# Side-chain replacements in a minibinder against a Pseudomonas HNH endonuclease family protein

The site on this HNH endonuclease family protein from an unclassified Pseudomonas posed a problem of mixed chemistry. Leucine, methionine and aromatic side chains lay among charged and polar groups, so a binder had to cover nonpolar surface without stranding hydrogen-bonding partners. Every structure and outcome reported here was computed rather than measured.

Target sequence: MEHIAPSTEPAARPHGYGTYDETFKGEYLNCLGNYLLLSKPHNCAVGNIPFSEKLATYKHTFQQREIATFVSAGGLWDRDAIQVRHDKIVAALMAEL

Starting minibinder, 77 residues: SIRERILARIDEGGPAGEAIDLVANVLRAYPNISEKDRARLVSLAKQLVQAADDEEKEAEIIAKINKLPKRIIRENN

The predicted pose of the binder on its target:
């Protein structure tokens, strides 16, 4: 599984992710809401690039296409987007039990 | 309960938490997988949390979870 908001803050500005403060790094980067299934070639192609560029490649699976629906106001993949997606995936898993 | 145990492992993280995260993501990414594959993913997640006191069994189940998505991804892409 790969990170949508990368573990290391991209150097590019603006990068389109949330503010990489202590909370974002500690609570949001390594959680279910920030993970995405990508093929190895797809993952290698996107790497540590701005969110708008990543989002443009998210077209192959239902999960990838769904990412655009969780983006916060202003088009950011921030803690709010991650939290909304996290809660939805958890709810979907609980429904499968 | 199984639900509470699964939620706790997701919160805790680590190899078992990441395995459960993988199950959740595969189910979300491929809603049209076979009923057999869907049931296997759910069953493995349940078995994982029920084996918490058996380190060897836990590692075995984690390995099964890590192998299964490769086939599903290949068959559904």
């Amino acid at each position: 599984m790969e990170h949508i908001a990368p573990s290391t803050e991209p150097a590019a500005r603006p990068h389109g992710y949330g503010t990489y403060d202590e909370t974002f790094k500690g609570e949001y980067l390594n959680c279910l809401g920030n993970y995405l299934l990508l093929s190895k070639p797809h993952n290698c192609a996107v790497g540590n690039i701005p969110f708008s560029e990543k989002l443009a490649t998210y077209k192959h699976t239902f999960q990838q296409r769904e990412i655009a629906t969780f983006v916060s106001a202003g088009g950011l993949w921030d803690r709010d987007a991650i939290q909304v997606r996290h809660d939805k995936i958890v709810a979907a898993l609980m429904a499968e039990l | 309960s199984i639900r509470e145990r699964i939620l706790a492992r997701i919160d805790e993280g680590g190899p078992a938490g990441e395995a459960i995260d993988l199950v959740a993501n595969v189910l979300r990414a491929y809603p049209n997988i076979s009923e057999k594959d869907r049931a296997r993913l759910v069953s493995l997640a349940k078995q994982l949390v029920q084996a918490a006191d058996d380190e060897e069994k836990e590692a075995e189940i984690i390995a099964k979870i890590n192998k299964l998505p490769k086939r599903i991804i290949r068959e559904n892409n």

Each step modified the best design so far, called the parent. Replaced residues always belong to the binder.

## Step 1: Arg3→Leu and Glu18→Pro

Arg3, in helix 1, lay against target Met94 and Leu97 and hydrogen-bonded to the Met94 backbone. Glu18, in helix 2, grazed target Met1. Under these replacements, predicted binding was much worse, and the parent was kept. The variant could not be placed reliably on the target. Leucine cannot form arginine's side-chain hydrogen bond and proline can distort a helix, so either may have been responsible.

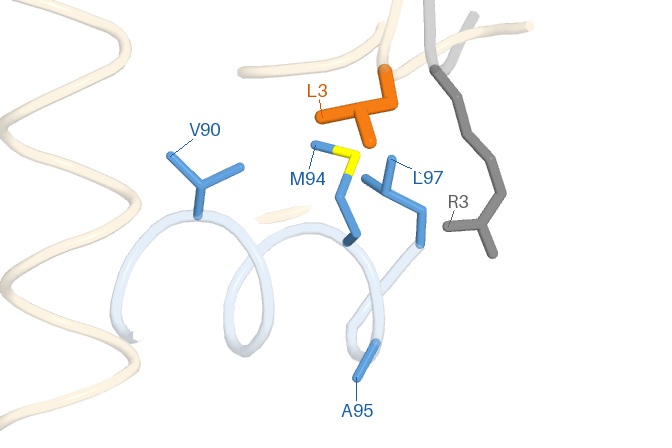
Arg3→Leu, overlaid on the parent's pose near target Met94 and Leu97, with the old side chain in gray, the new one in orange and target residues in blue. Each close-up shows one of several predicted models, with close polar atoms joined by dashes; a bond that most other predictions lack is treated as absent in the text.

## Step 2: Leu22→Lys and Asn25→Leu

Both helix 2 residues touched target Met1, and Asn25 also hydrogen-bonded to target Gln63. With the pair installed, the design was predicted to be a far superior binder and became the parent. Leu25 reached target Met1, Leu32, Tyr35, Leu37 and Gln63, bonding to the last through its backbone, while Lys22 only brushed Met1 and Leu37. Filling this nonpolar patch with leucine probably drove the gain, although neither replacement was tested alone.

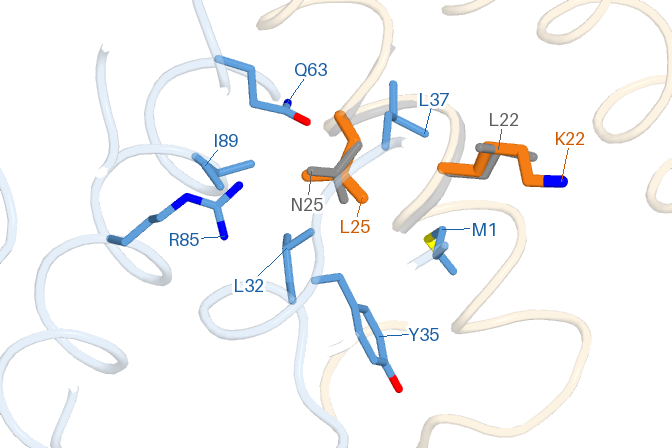
Leu22→Lys and Asn25→Leu beside target Met1, Leu32, Tyr35, Leu37 and Gln63.

## Step 3: Leu25→Ala and Ala29→Glu

Leu25 filled the nonpolar patch, and Ala29, further along helix 2, rested against target Gln63. By the model's reckoning, the variant bound much more weakly, and the parent stood. Ala25 kept only target Leu37 and the backbone bond to Gln63. Glu29 met target Thr61 and Phe62 and hydrogen-bonded to the backbone of Phe62 and Gln63, but these polar gains apparently could not offset the lost nonpolar coverage.

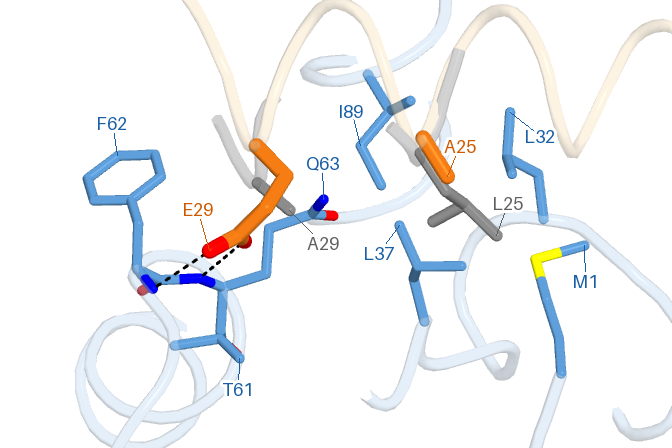
Leu25→Ala and Ala29→Glu near target Leu32, Leu37, Phe62 and Gln63.

## Step 4: Val23→Asn and Ala29→Pro

Val23, in helix 2, made marginal contact with target Leu93, while Ala29 adjoined target Gln63. Predicted binding fell sharply under these replacements, which were discarded. No dependable complex emerged. Asparagine may have been too polar for position 23, or proline, which lacks a backbone NH, may have disrupted the end of the helix.

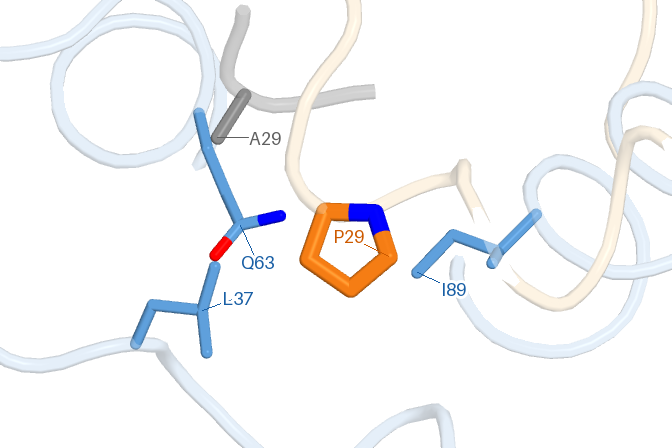
Ala29→Pro, overlaid on the parent's pose near target Leu37, Gln63 and Ile89.

## Step 5: Arg3→Glu and Asp21→Ala

Arg3 bonded to the target's Met94 backbone, and Asp21, in helix 2, contacted target Leu32 and Tyr35. With both replacements installed, the model predicted an inferior binder, so the parent remained. Glu3 still touched Met94 and Leu97 but lost the hydrogen bond, as expected of a carboxylate with no hydrogen to donate. Ala21 retained only Tyr35. Either loss could have contributed.

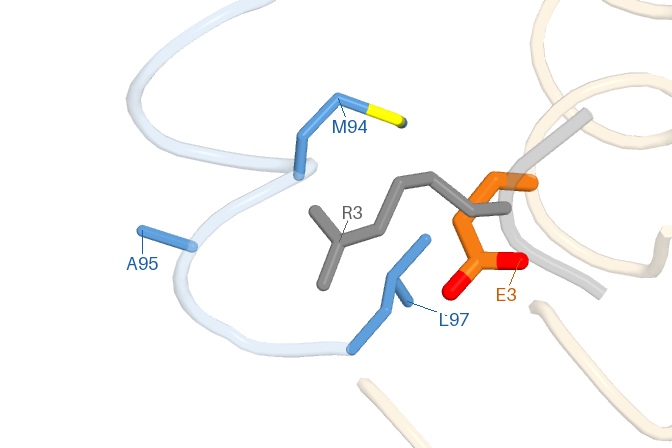
Arg3→Glu beside target Met94, Ala95 and Leu97.

## Step 6: Val42→Ile

Val42, in helix 3, sat against target Glu96 and Leu97. The model rated the variant about as good a binder as the parent, which was retained. Ile42 touched only Glu96, suggesting that the extra carbon fitted but found no useful surface to cover.

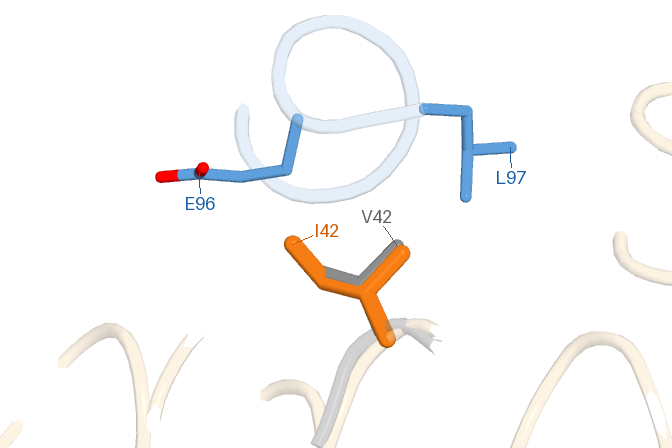
Val42→Ile beside target Glu96 and Leu97.

## Step 7: Arg3→Gln and Leu25→Gln

Arg3 contacted target Met94 and Leu97, and Leu25 occupied the patch around target Leu32 and Tyr35. Under the two glutamines, computed binding was much worse, and neither was kept. Gln3 lost the bond to the Met94 backbone. Gln25 still reached the patch and hydrogen-bonded to Gln63 and the backbone of Leu32 and Tyr35. Those bonds may not have repaid the cost of stripping water from an amide in nonpolar surroundings, though the loss at position 3 could also have mattered.

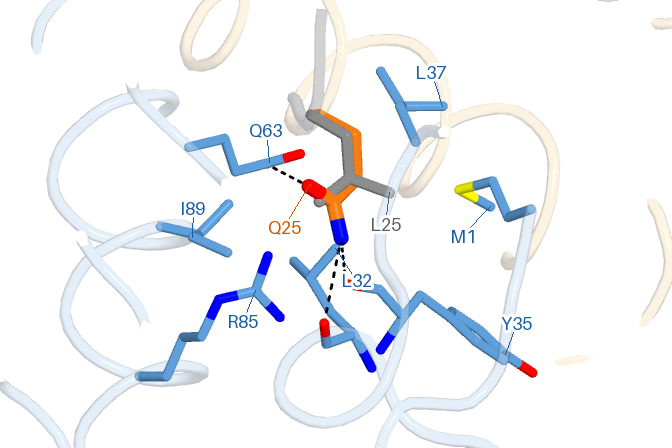
Leu25→Gln among target Met1, Leu32, Tyr35, Leu37 and Gln63.

## Step 8: Asp21→Pro

Asp21 lay against target Leu32 and Tyr35. With proline installed, the design was predicted to be a far inferior binder and was dropped. Pro21 kept only Leu32. Binder Leu25, Tyr30 and Val42 lost contact with target Gln63, Thr61 and Leu97, respectively, while new contacts appeared at target Ile89 and Leu93. The rigid ring may have shifted how helix 2 sat on the target.

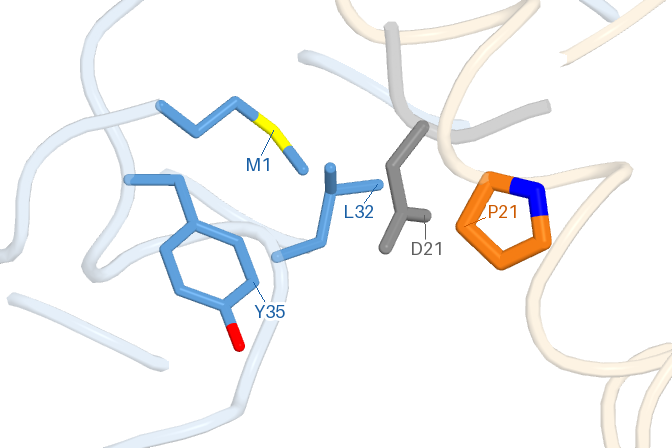
Asp21→Pro near target Met1, Leu32 and Tyr35.

## Step 9: Val23→Ser

Val23 only skimmed target Leu93. By the model's reckoning, the variant was a weaker binder, and the parent was kept. Ser23 had no persistent target contact, and binder Leu25 and Tyr30 slipped from target Gln63 and Thr61. Since asparagine here had also accompanied a decline, valine may have helped hold the binder's own helices together.

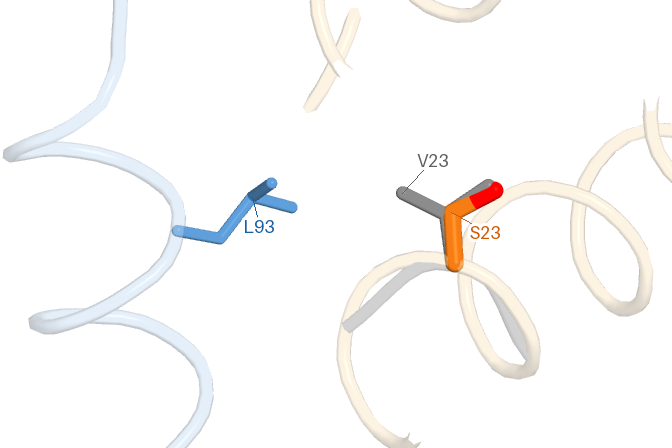
Val23→Ser near target Leu93.

## Step 10: Ala24→Pro and Ala29→Gly

In helix 2, Ala24 touched target Leu93 and Ala29 touched target Gln63. Under these replacements, predicted binding was better, and the variant became the parent. Pro24 nestled against target Leu32, Ile89 and Leu93, and Gly29 formed a main-chain hydrogen bond with the Gln63 backbone. Binder Ile10, Leu27 and Arg28 gained contacts with Leu32, Leu93 and Ile89, respectively, although some others were lost. Proline's compact ring plausibly suited this nonpolar spot, and glycine may have allowed a closer approach, but their contributions were not separated.

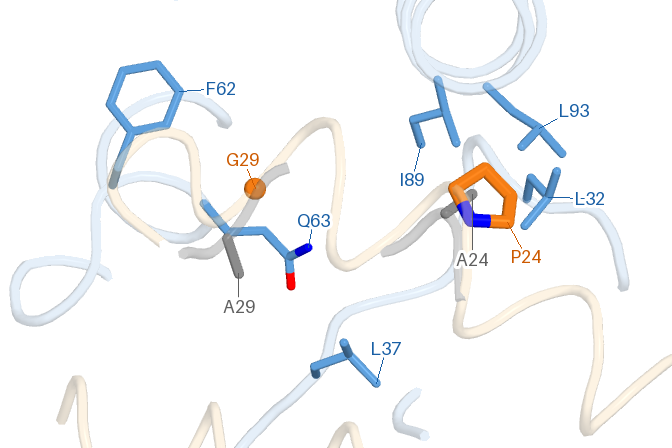
Ala24→Pro and Ala29→Gly near target Leu32, Gln63, Ile89 and Leu93.

## Step 11: Arg3→Ile and Leu25→Ile

Arg3 touched target Leu97 and bonded to the Met94 backbone, while Leu25 covered target Met1, Leu32, Tyr35 and Leu37. With both isoleucines installed, the model predicted a far inferior binder, leaving the parent in place. The binding geometry was too uncertain to assign contacts. Ile3 could not donate arginine's hydrogen bond, and Ile25, branching closer to the backbone than leucine, may have fitted the patch poorly.

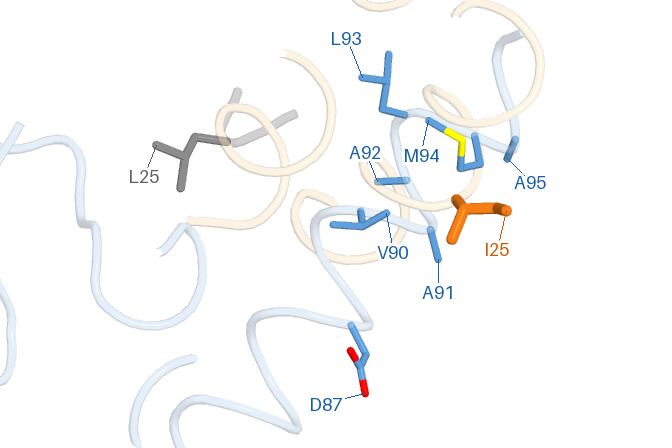
Leu25→Ile, overlaid on the parent's pose, with target Val90, Leu93 and Met94 among the residues drawn.

## Step 12: Pro24→Leu and Val42→Tyr

Pro24 contacted target Leu32, Ile89 and Leu93, and Val42 contacted target Glu96. The model judged the variant a much weaker binder, and it was set aside. Leu24 lost Ile89, whereas Tyr42 reached Leu93, Glu96 and Leu97 and hydrogen-bonded to Glu96. Binder Ile6, Ile10 and Leu27 lost their contacts with target Leu97, Leu32 and Leu93, respectively, suggesting that one or both larger side chains propped the surfaces apart.

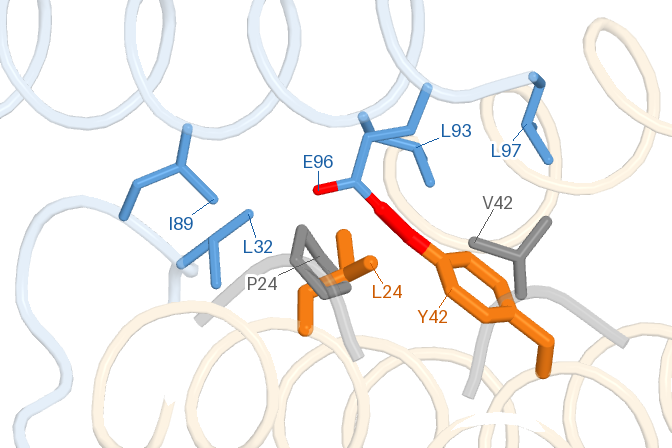
Pro24→Leu and Val42→Tyr near target Leu32, Ile89, Leu93, Glu96 and Leu97.

## Step 13: Lys22→Glu and Val42→Lys

Lys22 touched target Met1, and Val42 touched target Glu96. Under these replacements, modelled binding was worse, and the parent was retained. Glu22 kept Met1, while Lys42 reached Leu97 and formed a salt bridge and a hydrogen bond with Glu96, the latter to its backbone. However, binder Gly29 lost its bond to target Gln63, and Leu27 and Arg28 left target Leu93 and Ala92. The new ion pair may have been worth less than these helix 2 contacts, though the charge reversal at position 22 could also have contributed.

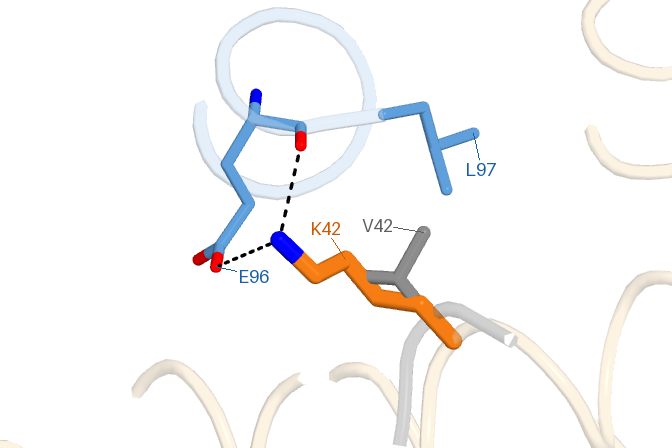
Val42→Lys beside target Glu96 and Leu97.

## Step 14: Arg3→Met and Glu18→Ile

Arg3 bonded to the target's Met94 backbone and touched Leu97, and Glu18 lightly contacted target Met1. With this pair installed, the design was predicted to be a far inferior binder and was not pursued. No trustworthy arrangement of the complex was found. Methionine offered a flexible chain without arginine's charge or hydrogen-bond donors, but its effect could not be separated from that of Ile18.

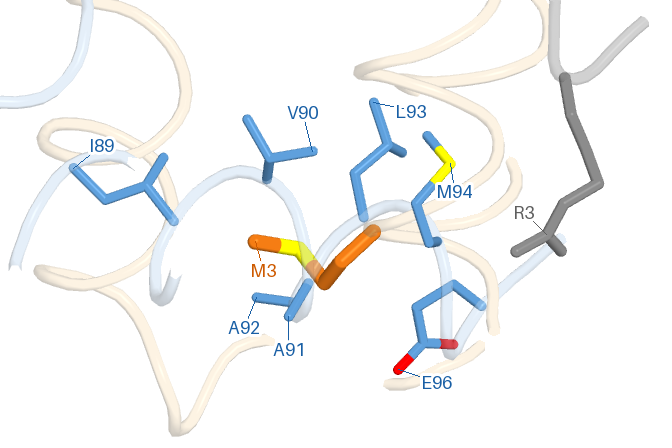
Arg3→Met, overlaid on the parent's pose, with target Leu93, Met94 and Glu96 among the residues drawn.

## Step 15: Ile10→Leu

Ile10, in the loop after helix 1, contacted target Leu32. By the model's reckoning, the variant was a stronger binder, and it became the parent. Leu10 spanned target Leu32 and Leu93, and neighboring binder Asp11 now touched target Cys31 and hydrogen-bonded to the Leu32 backbone. Moving the side-chain branch outward apparently improved the fit and let the loop settle against the target.

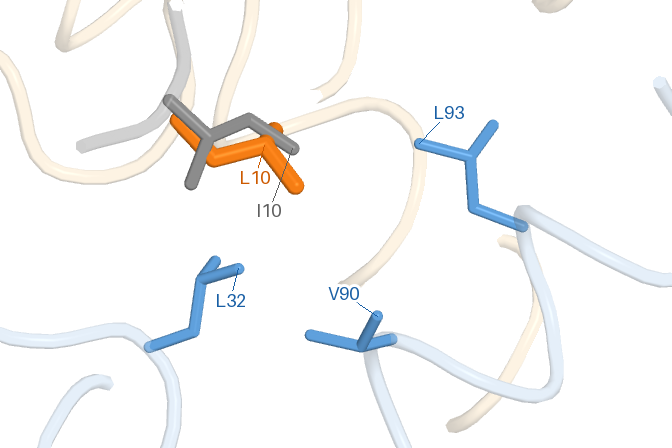
Ile10→Leu near target Leu32, Val90 and Leu93.

## Step 16: Leu10→Phe and Asp11→Ser

Leu10 bridged target Leu32 and Leu93, while Asp11 lay against Cys31 and Leu32 and bonded to the latter's backbone. Under these replacements, predicted binding was worse, and the parent stood. Phe10 touched the same leucines, but Ser11 gave up aspartate's contacts for a hydrogen bond to the target's Asn30 backbone. Binder Lys22 and Leu27 also lost target Met1 and Glu96. The larger ring, the loss of aspartate or both may have unsettled the loop.

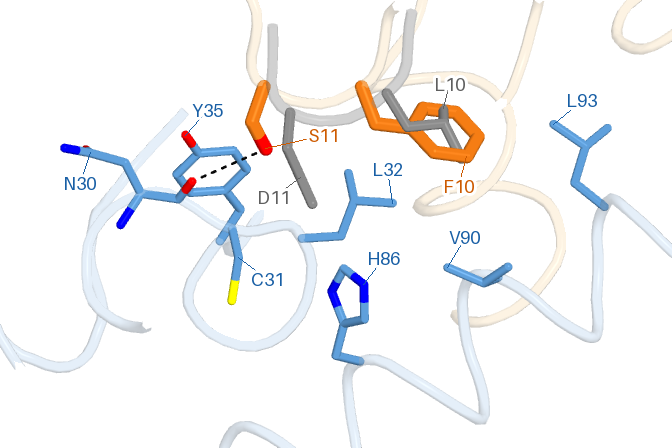
Leu10→Phe and Asp11→Ser near target Asn30, Cys31, Leu32 and Leu93.

## The resulting design

The best design, from step 15, carried Ile10→Leu, Leu22→Lys, Ala24→Pro, Asn25→Leu and Ala29→Gly. Its interface was modelled with confidence, and its predicted binding was far better than that of the starting design.

Final sequence: SIRERILARLDEGGPAGEAIDKVPLVLRGYPNISEKDRARLVSLAKQLVQAADDEEKEAEIIAKINKLPKRIIRENN

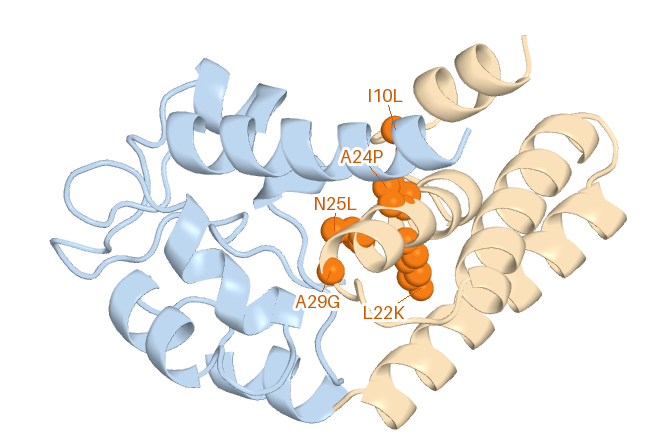
The whole final complex, with the target in pale blue, the binder in pale orange and side chains that differ from the start as orange spheres.

## What the predictions favored

The predictions favored closely fitted nonpolar side chains at the center of the interface. Binder Leu25 covered target Met1, Leu32, Tyr35 and Leu37, Pro24 met Leu32, Ile89 and Leu93, and Leu10 joined Leu32 to Leu93. Only the benefit of Leu10 was shown in isolation.

Around this center, binder Asp11 and Gly29 hydrogen-bonded to the target backbone at Leu32 and Gln63, and Arg28 and Arg38 formed salt bridges with target Glu66 and Glu96, although neither arginine was varied. The results also supported keeping Asp21, a nonpolar residue at position 23 and valine or isoleucine at 42. Every variant lacking Arg3 scored worse, but each carried a second replacement, and its hydrogen bond to Met94 was absent from the final model.

The predictions disfavored proline at position 21 and serine at 23. With less certainty, they argued against small, polar or β-branched residues at 25, proline at 29 and added bulk at 10, 24 or 42. New hydrogen bonds and salt bridges did not rescue variants that gave up the close nonpolar fit.